# A two-helix minibinder against lipoprotein Spr

The starting design is a 63-residue minibinder that lays two helices against a mostly helical face of lipoprotein Spr from Sphingobacteriaceae. Every structure and every change in binding described here comes from computation, not experiment.

Target sequence: MLKSVLLIALLCLGLKGWAQEKTPFAPVDQKDMKKVLQLAEQDSLSRKYFTHLLGVPVNFNANLKLYDFIQEWMGTPYRFGGDSKGGIDCSRFVNRAYEFVYDSVLGGKTSRGIYKELTEIVSTDELKEGDFVFFKIGRRYISHIGIYLGDNKFVHASRSEGVTISDLNEPYWKRYFYKAGRLIGQYF

Starting design: MSRKPPTEQERREMREALQTYLEFRAYLPEAGDGPPEEEYRRHVARLQAAIATLEAIQARLAQ

Modelled complex:
Amino acid sequence: MLKSVLLIALLCLGLKGWAQEKTPFAPVDQKDMKKVLQLAEQDSLSRKYFTHLLGVPVNFNANLKLYDFIQEWMGTPYRFGGDSKGGIDCSRFVNRAYEFVYDSVLGGKTSRGIYKELTEIVSTDELKEGDFVFFKIGRRYISHIGIYLGDNKFVHASRSEGVTISDLNEPYWKRYFYKAGRLIGQYF
Amino acid sequence: MSRKPPTEQERREMREALQTYLEFRAYLPEAGDGPPEEEYRRHVARLQAAIATLEAIQARLAQ
Repeated sequence: MLKSVLLIALLCLGLKGWAQEKTPFAPVDQKDMKKVLQLAEQDSLSRKYFTHLLGVPVNFNANLKLYDFIQEWMGTPYRFGGDSKGGIDCSRFVNRAYEFVYDSVLGGKTSRGIYKELTEIVSTDELKEGDFVFFKIGRRYISHIGIYLGDNKFVHASRSEGVTISDLNEPYWKRYFYKAGRLIGQYF
Repeated sequence: MSRKPPTEQERREMREALQTYLEFRAYLPEAGDGPPEEEYRRHVARLQAAIATLEAIQARLAQ
């Protein structure tokens, strides 16, 4: 699908006939057309920037607010119970991401709480950007959580690397992967 | 290794690219009139150069 800004620009500019067909809308101002084209270019360049910054394909349907959030938090060290740029843990990172990106309050819940109380299970072949990925790292219970980005990539606060992007197909993450899930009531 | 860490120079270039991106984002706000085209083009060129640098870094890290 065309990006919202580009689609709006094409529709607005493609409706040049509004003025020619005596529509109630004002003629398209060249200043407005320039601004729309600049915004569409900014959106496209932002996606290229993130694609090459992060090594993850950021296509036209990706949520740029998520990538702005990731860039801001990338490299933040891990800290158990942490909730700041000085250190953040896995579930606190997901809580902050959801509030910023999706305006969704997860109530400060841990990875286990999110799984048990807020999550519909999703098969791995139906994963979408924003879905939760849950891990049992050396435990019989869920001990880790991340946010799926697409292309088998997910973002999370890793104990060893802080906030980073990892690949579900790497042996370590594949070994400890438990389930994928989606916030109850979330529509993609 | 399937993933290499960035070098110190590459990390510096990534930080410079971040600054370039943030300046570009701030330069073209969602509301209000767009900037003059010539000035806008200079900002685009700076961001495009930063993106090319990031692309080269990404290619090396993927090797």

Binder residues Y21, F24, L47, I51 and L54 cover a hydrophobic patch built from the target's L45, Y49, F50 and L53. Around it, binder R25, D33 and R41 form salt bridges with target D68, K31 and E41, respectively. Each variant is compared with its parent, the best design up to that point.

## E55->T

Swapping binder E55 for threonine is computed to be strongly unfavorable. The glutamate, on the second helix, rests against target H52, and the variant has no reliable docked structure. Threonine is shorter and less suited to helices, which may matter, but one lost contact hardly explains so large an effect.

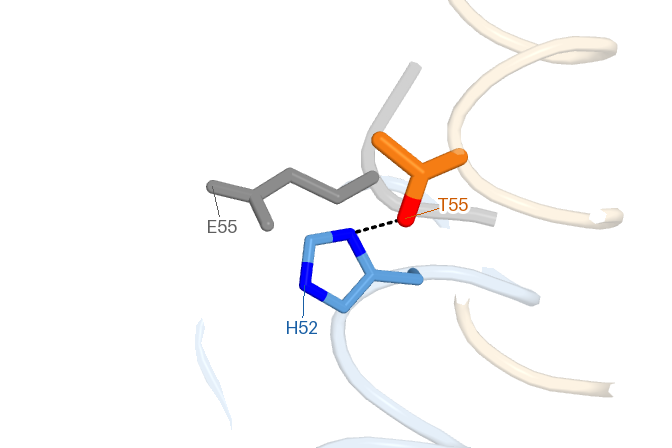
E55->T beside target H52, with the old side chain gray, the new one orange and the target blue. The close-ups each come from a single predicted structure, whose polar contacts are dashed; the text goes by what most predictions agree on, which may be fewer bonds.

## L18->I, R25->E and P29->E

These first-helix swaps are together computed to be highly unfavorable. In the parent, L18 touches target Q71, R25 pairs with target D68, and the P29 backbone hydrogen-bonds to target K35. Glutamate at 25 could repel D68, though the variant's placement is uncertain and no swap can be singled out.

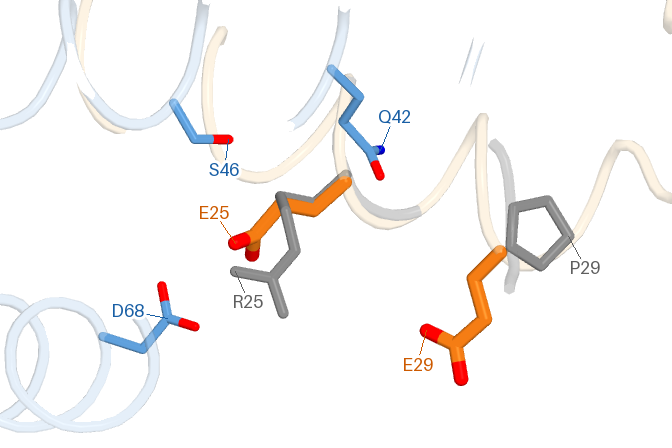
R25->E and P29->E laid onto the parent's pose, with target Q42, S46 and D68.

## F24->T, L28->S and Y40->T

Introducing three small polar residues is computed to be very unfavorable. The parent's F24 and L28 together cover target Q38, L39, Q42 and L45, while its Y40 hydrogen-bonds to target E41 and the Q38 backbone. No convincing complex emerges, plausibly because so much contact surface is removed at once.

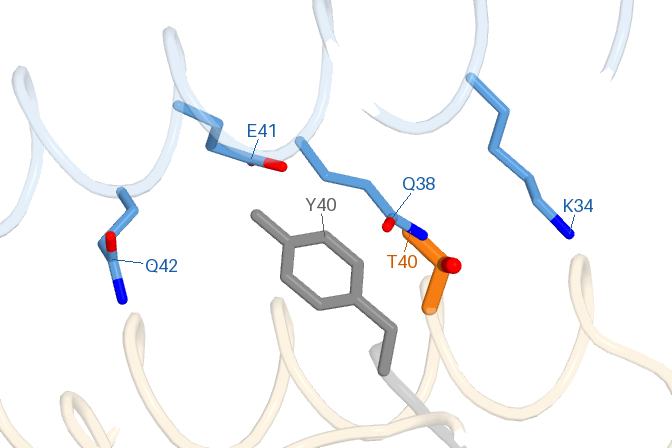
Y40->T laid onto the parent's pose, with target K34, Q38, E41 and Q42.

## L28->M, L54->V and Q58->T

This combination is also computed to be sharply unfavorable, and its docking is uncertain. Besides altering L28, it shortens binder L54, which nestles among target Y49, H52 and L53, and binder Q58, which meets target H52 and G55. Valine and threonine may lack the reach, and their branching near the backbone may strain the second helix.

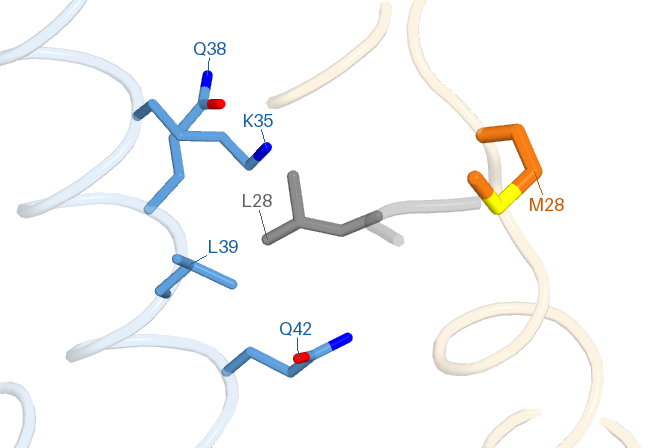
L28->M laid onto the parent's pose, with target K35, Q38, L39 and Q42.

## D33->L, E37->Q and Q48->R

The computed effect of these swaps is large and unfavorable. Binder Q37 gains a hydrogen bond to target Q38, and binder R48 gains a salt bridge with target E41. However, R48 also comes close to the like-charged target K48, and leucine at 33 gives up the salt bridge with target K31. Repulsion and the lost pairing may outweigh the gains.

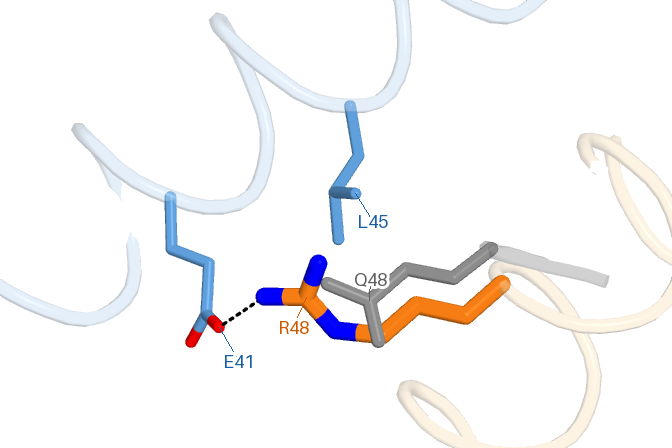
Q48->R with target E41 and L45.

## R41->L

Leucine in place of binder R41 is computed to be heavily unfavorable. The arginine pairs with target E41, whereas leucine finds no lasting partner. A new salt bridge between binder E37 and target K34 does not compensate. This lone swap suggests that a long, positive side chain suits the position.

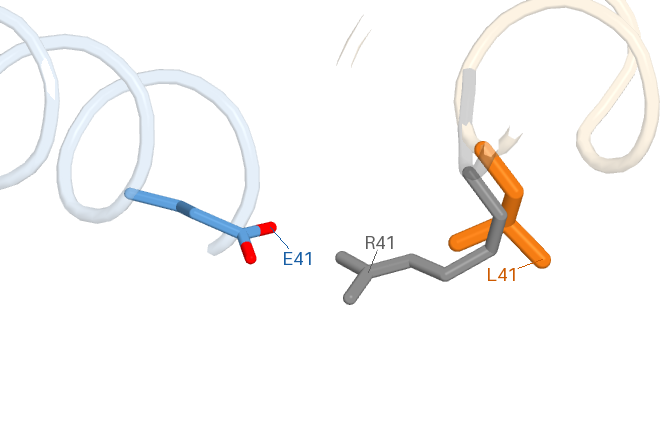
R41->L with target E41.

## L47->M

Exchanging binder L47 for methionine is computed to be favorable. Leucine lies against target L45, while methionine contacts target Y49, and binder R25 adds a backbone hydrogen bond with target Q42. The flexible, unbranched side chain may fit the hydrophobic patch more easily. This variant becomes the parent.

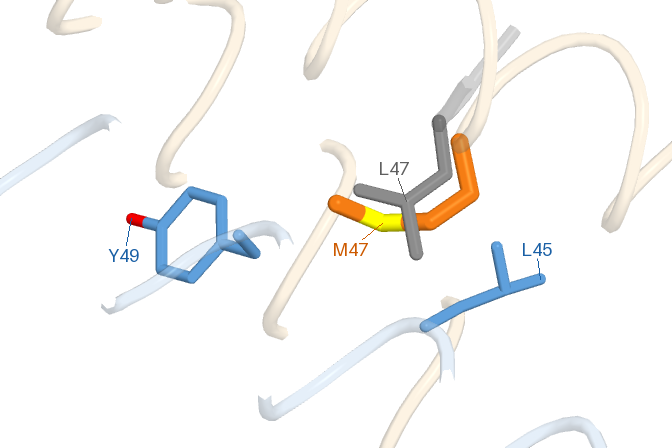
L47->M with target L45 and Y49.

## Y21->F, F24->V and R25->S

Together these swaps are computed to be highly unfavorable, leaving no dependable pose. In the parent, Y21 and R25 both bond to target D68, and F24 covers target Q42 and L45. The variant removes both D68 partners and a ring, and these losses cannot be weighed separately.

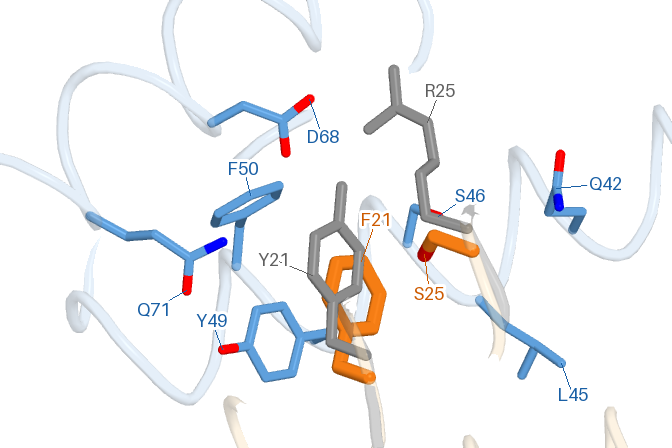
Y21->F and R25->S laid onto the parent's pose, with target residues including S46, Y49 and D68.

## R25->S, L28->Y and Q58->L

This trio is computed to be strongly unfavorable, again without a trustworthy complex. Serine cannot keep the salt bridge to target D68, and leucine lacks the amide with which the parent's Q58 can bond to the target H52 backbone. Tyrosine at 28 might also crowd target Q38, L39 and Q42.

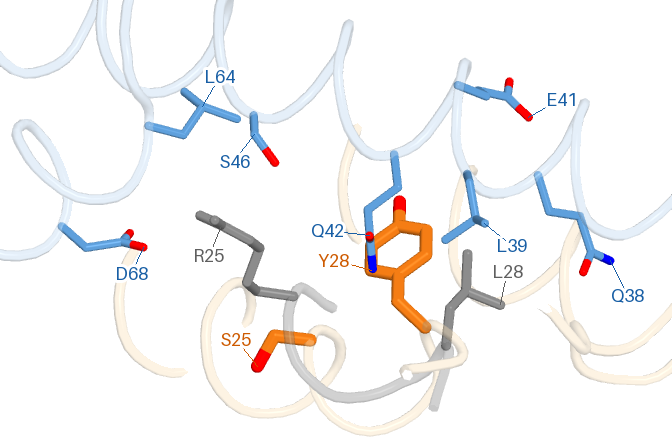
L28->Y and R25->S laid onto the parent's pose, with target residues including Q38, L39, Q42 and D68.

## R25->N, L28->R and P35->K

These swaps are computed to be roughly neutral, so the parent stays. Binder N25 only grazes target D68, and binder R28 and K35 hold no steady contacts. Backbone hydrogen bonds to target K34 and K35 disappear, as does the salt bridge to target K31. The contacts do not explain this tolerance, but it suggests that neither R25 nor L28 is indispensable.

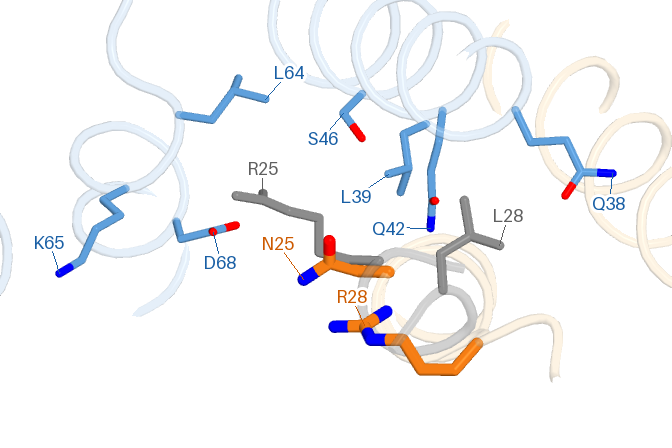
R25->N and L28->R with target residues including Q38, L39, Q42 and D68.

## F24->V, G32->N and M47->Q

The computed outcome here is very unfavorable, with the binder's position unresolved. Valine shrinks the cover over target Q42 and L45, and glutamine puts a polar group where methionine meets target Y49. Asparagine may also disturb the end of the first helix, where the G32 backbone bonds to target K35.

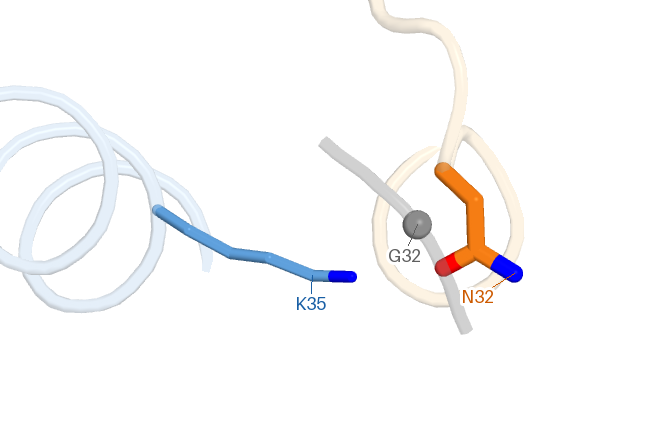
G32->N laid onto the parent's pose, with target K35.

## Y40->R, L54->M and E55->D

Changing these second-helix residues is computed to be severely unfavorable and gives no credible docking. The swaps remove the ring that lies on target Q38 and E41 and reshape two side chains beside target H52. Each of these positions has featured in another heavy predicted loss, but the cause here remains open.

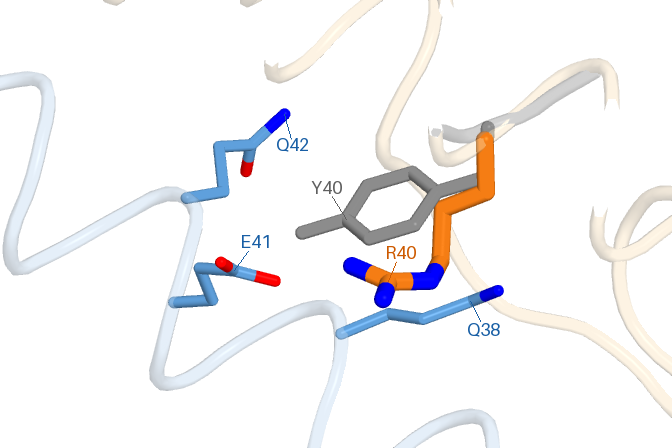
Y40->R laid onto the parent's pose, with target Q38, E41 and Q42.

## L18->A

Trimming binder L18 to alanine is computed to be strongly unfavorable. Leucine touches target Q71, and the variant cannot be placed with confidence. In this parent, the larger side chain may help seat the first helix.

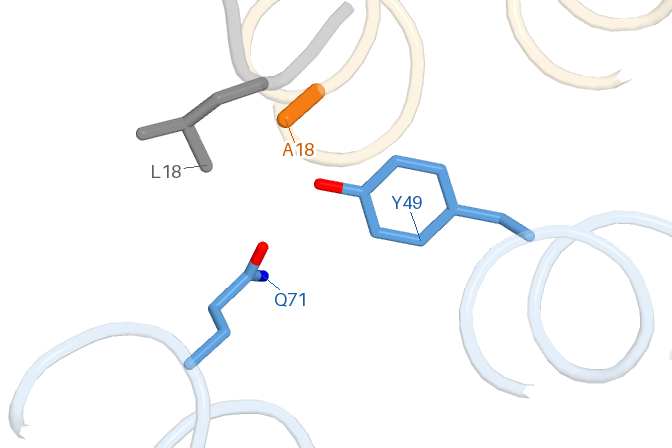
L18->A laid onto the parent's pose, with target Y49 and Q71.

## M14->R, L18->A and P35->I

The same alanine, joined by two other swaps, is computed to be favorable. Binder R14 rests on target L53, which methionine only brushes, and binder A18 and L22 now meet target Y49. Binder Y21 leaves target F50 and D68 to hydrogen-bond with target S46, while binder I35 loses the proline's backbone bond to target K34.

The first helix appears to settle differently. Since alanine alone is computed to be unfavorable, the gain depends on one or both companion swaps. All three are carried forward.

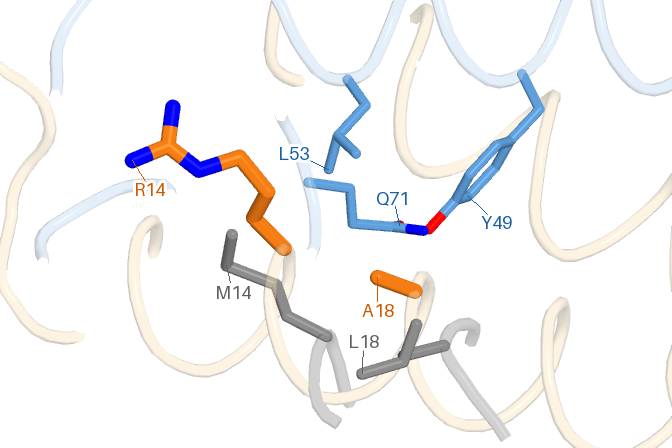
L18->A and M14->R with target Y49, L53 and Q71.

## S2->P, E8->P and Y21->F

This set is computed to be favorable and is retained. Positions 2 and 8 make no steady target contact before or after, though prolines could stiffen the binder's N-terminal end. Binder F21 loses the tyrosine's hydrogen bonds but lies against target L45, S46 and Y49, and binder R25 takes over bonding to S46. That handover may make the hydroxyl unnecessary, although the swaps share the credit.

Binder P29 and G32 also gain backbone hydrogen bonds to target K35 and Q38, respectively. Binder L28 leaves target Q42, and binder V44 leaves target L45.

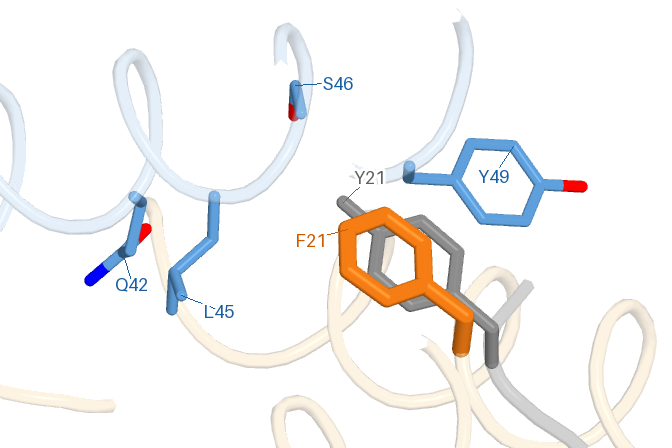
Y21->F with target Q42, L45, S46 and Y49.

## The final design

The best design overall carries S2->P, E8->P, M14->R, L18->A, Y21->F, P35->I and L47->M. It is computed to be far more favorable than the start, with a confidently modelled interface.

Final design: MPRKPPTPQERRERREAAQTFLEFRAYLPEAGDGIPEEEYRRHVARMQAAIATLEAIQARLAQ

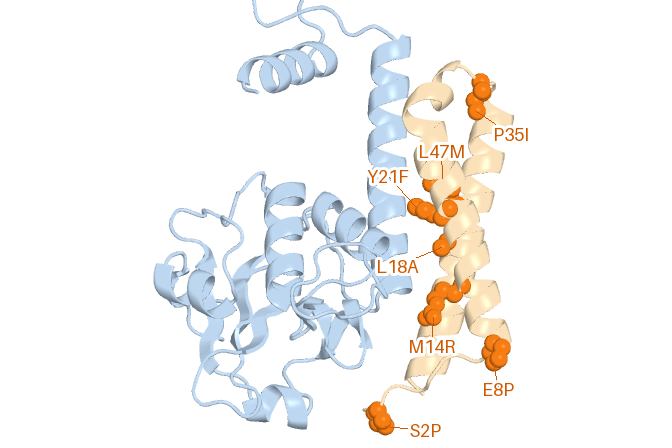
The final complex, with the target pale blue, the binder pale orange and side chains that differ from the start as orange spheres.

## What this target wants

The predictions favor nonpolar cover over target L45 and Y49, supplied by binder A18, F21, L22, M47, I51 and L54. Methionine at 47 is the one gain traced to a single swap. Alanine at 18 and phenylalanine at 21 are favored only in particular company.

Around this patch, the predictions favor polar side chains with reach. Binder R41 and Y40 engage target E41, while binder E55 and Q58 meet target H52. Binder R25 links target S46 and D68, although one variant manages without it.

In the backgrounds tried, the predictions argue against leucine at 41, threonine at 55 and alanine at 18 on its own. More tentatively, they discourage shrinking several interface side chains at once, or placing like charges beside target K48 or D68.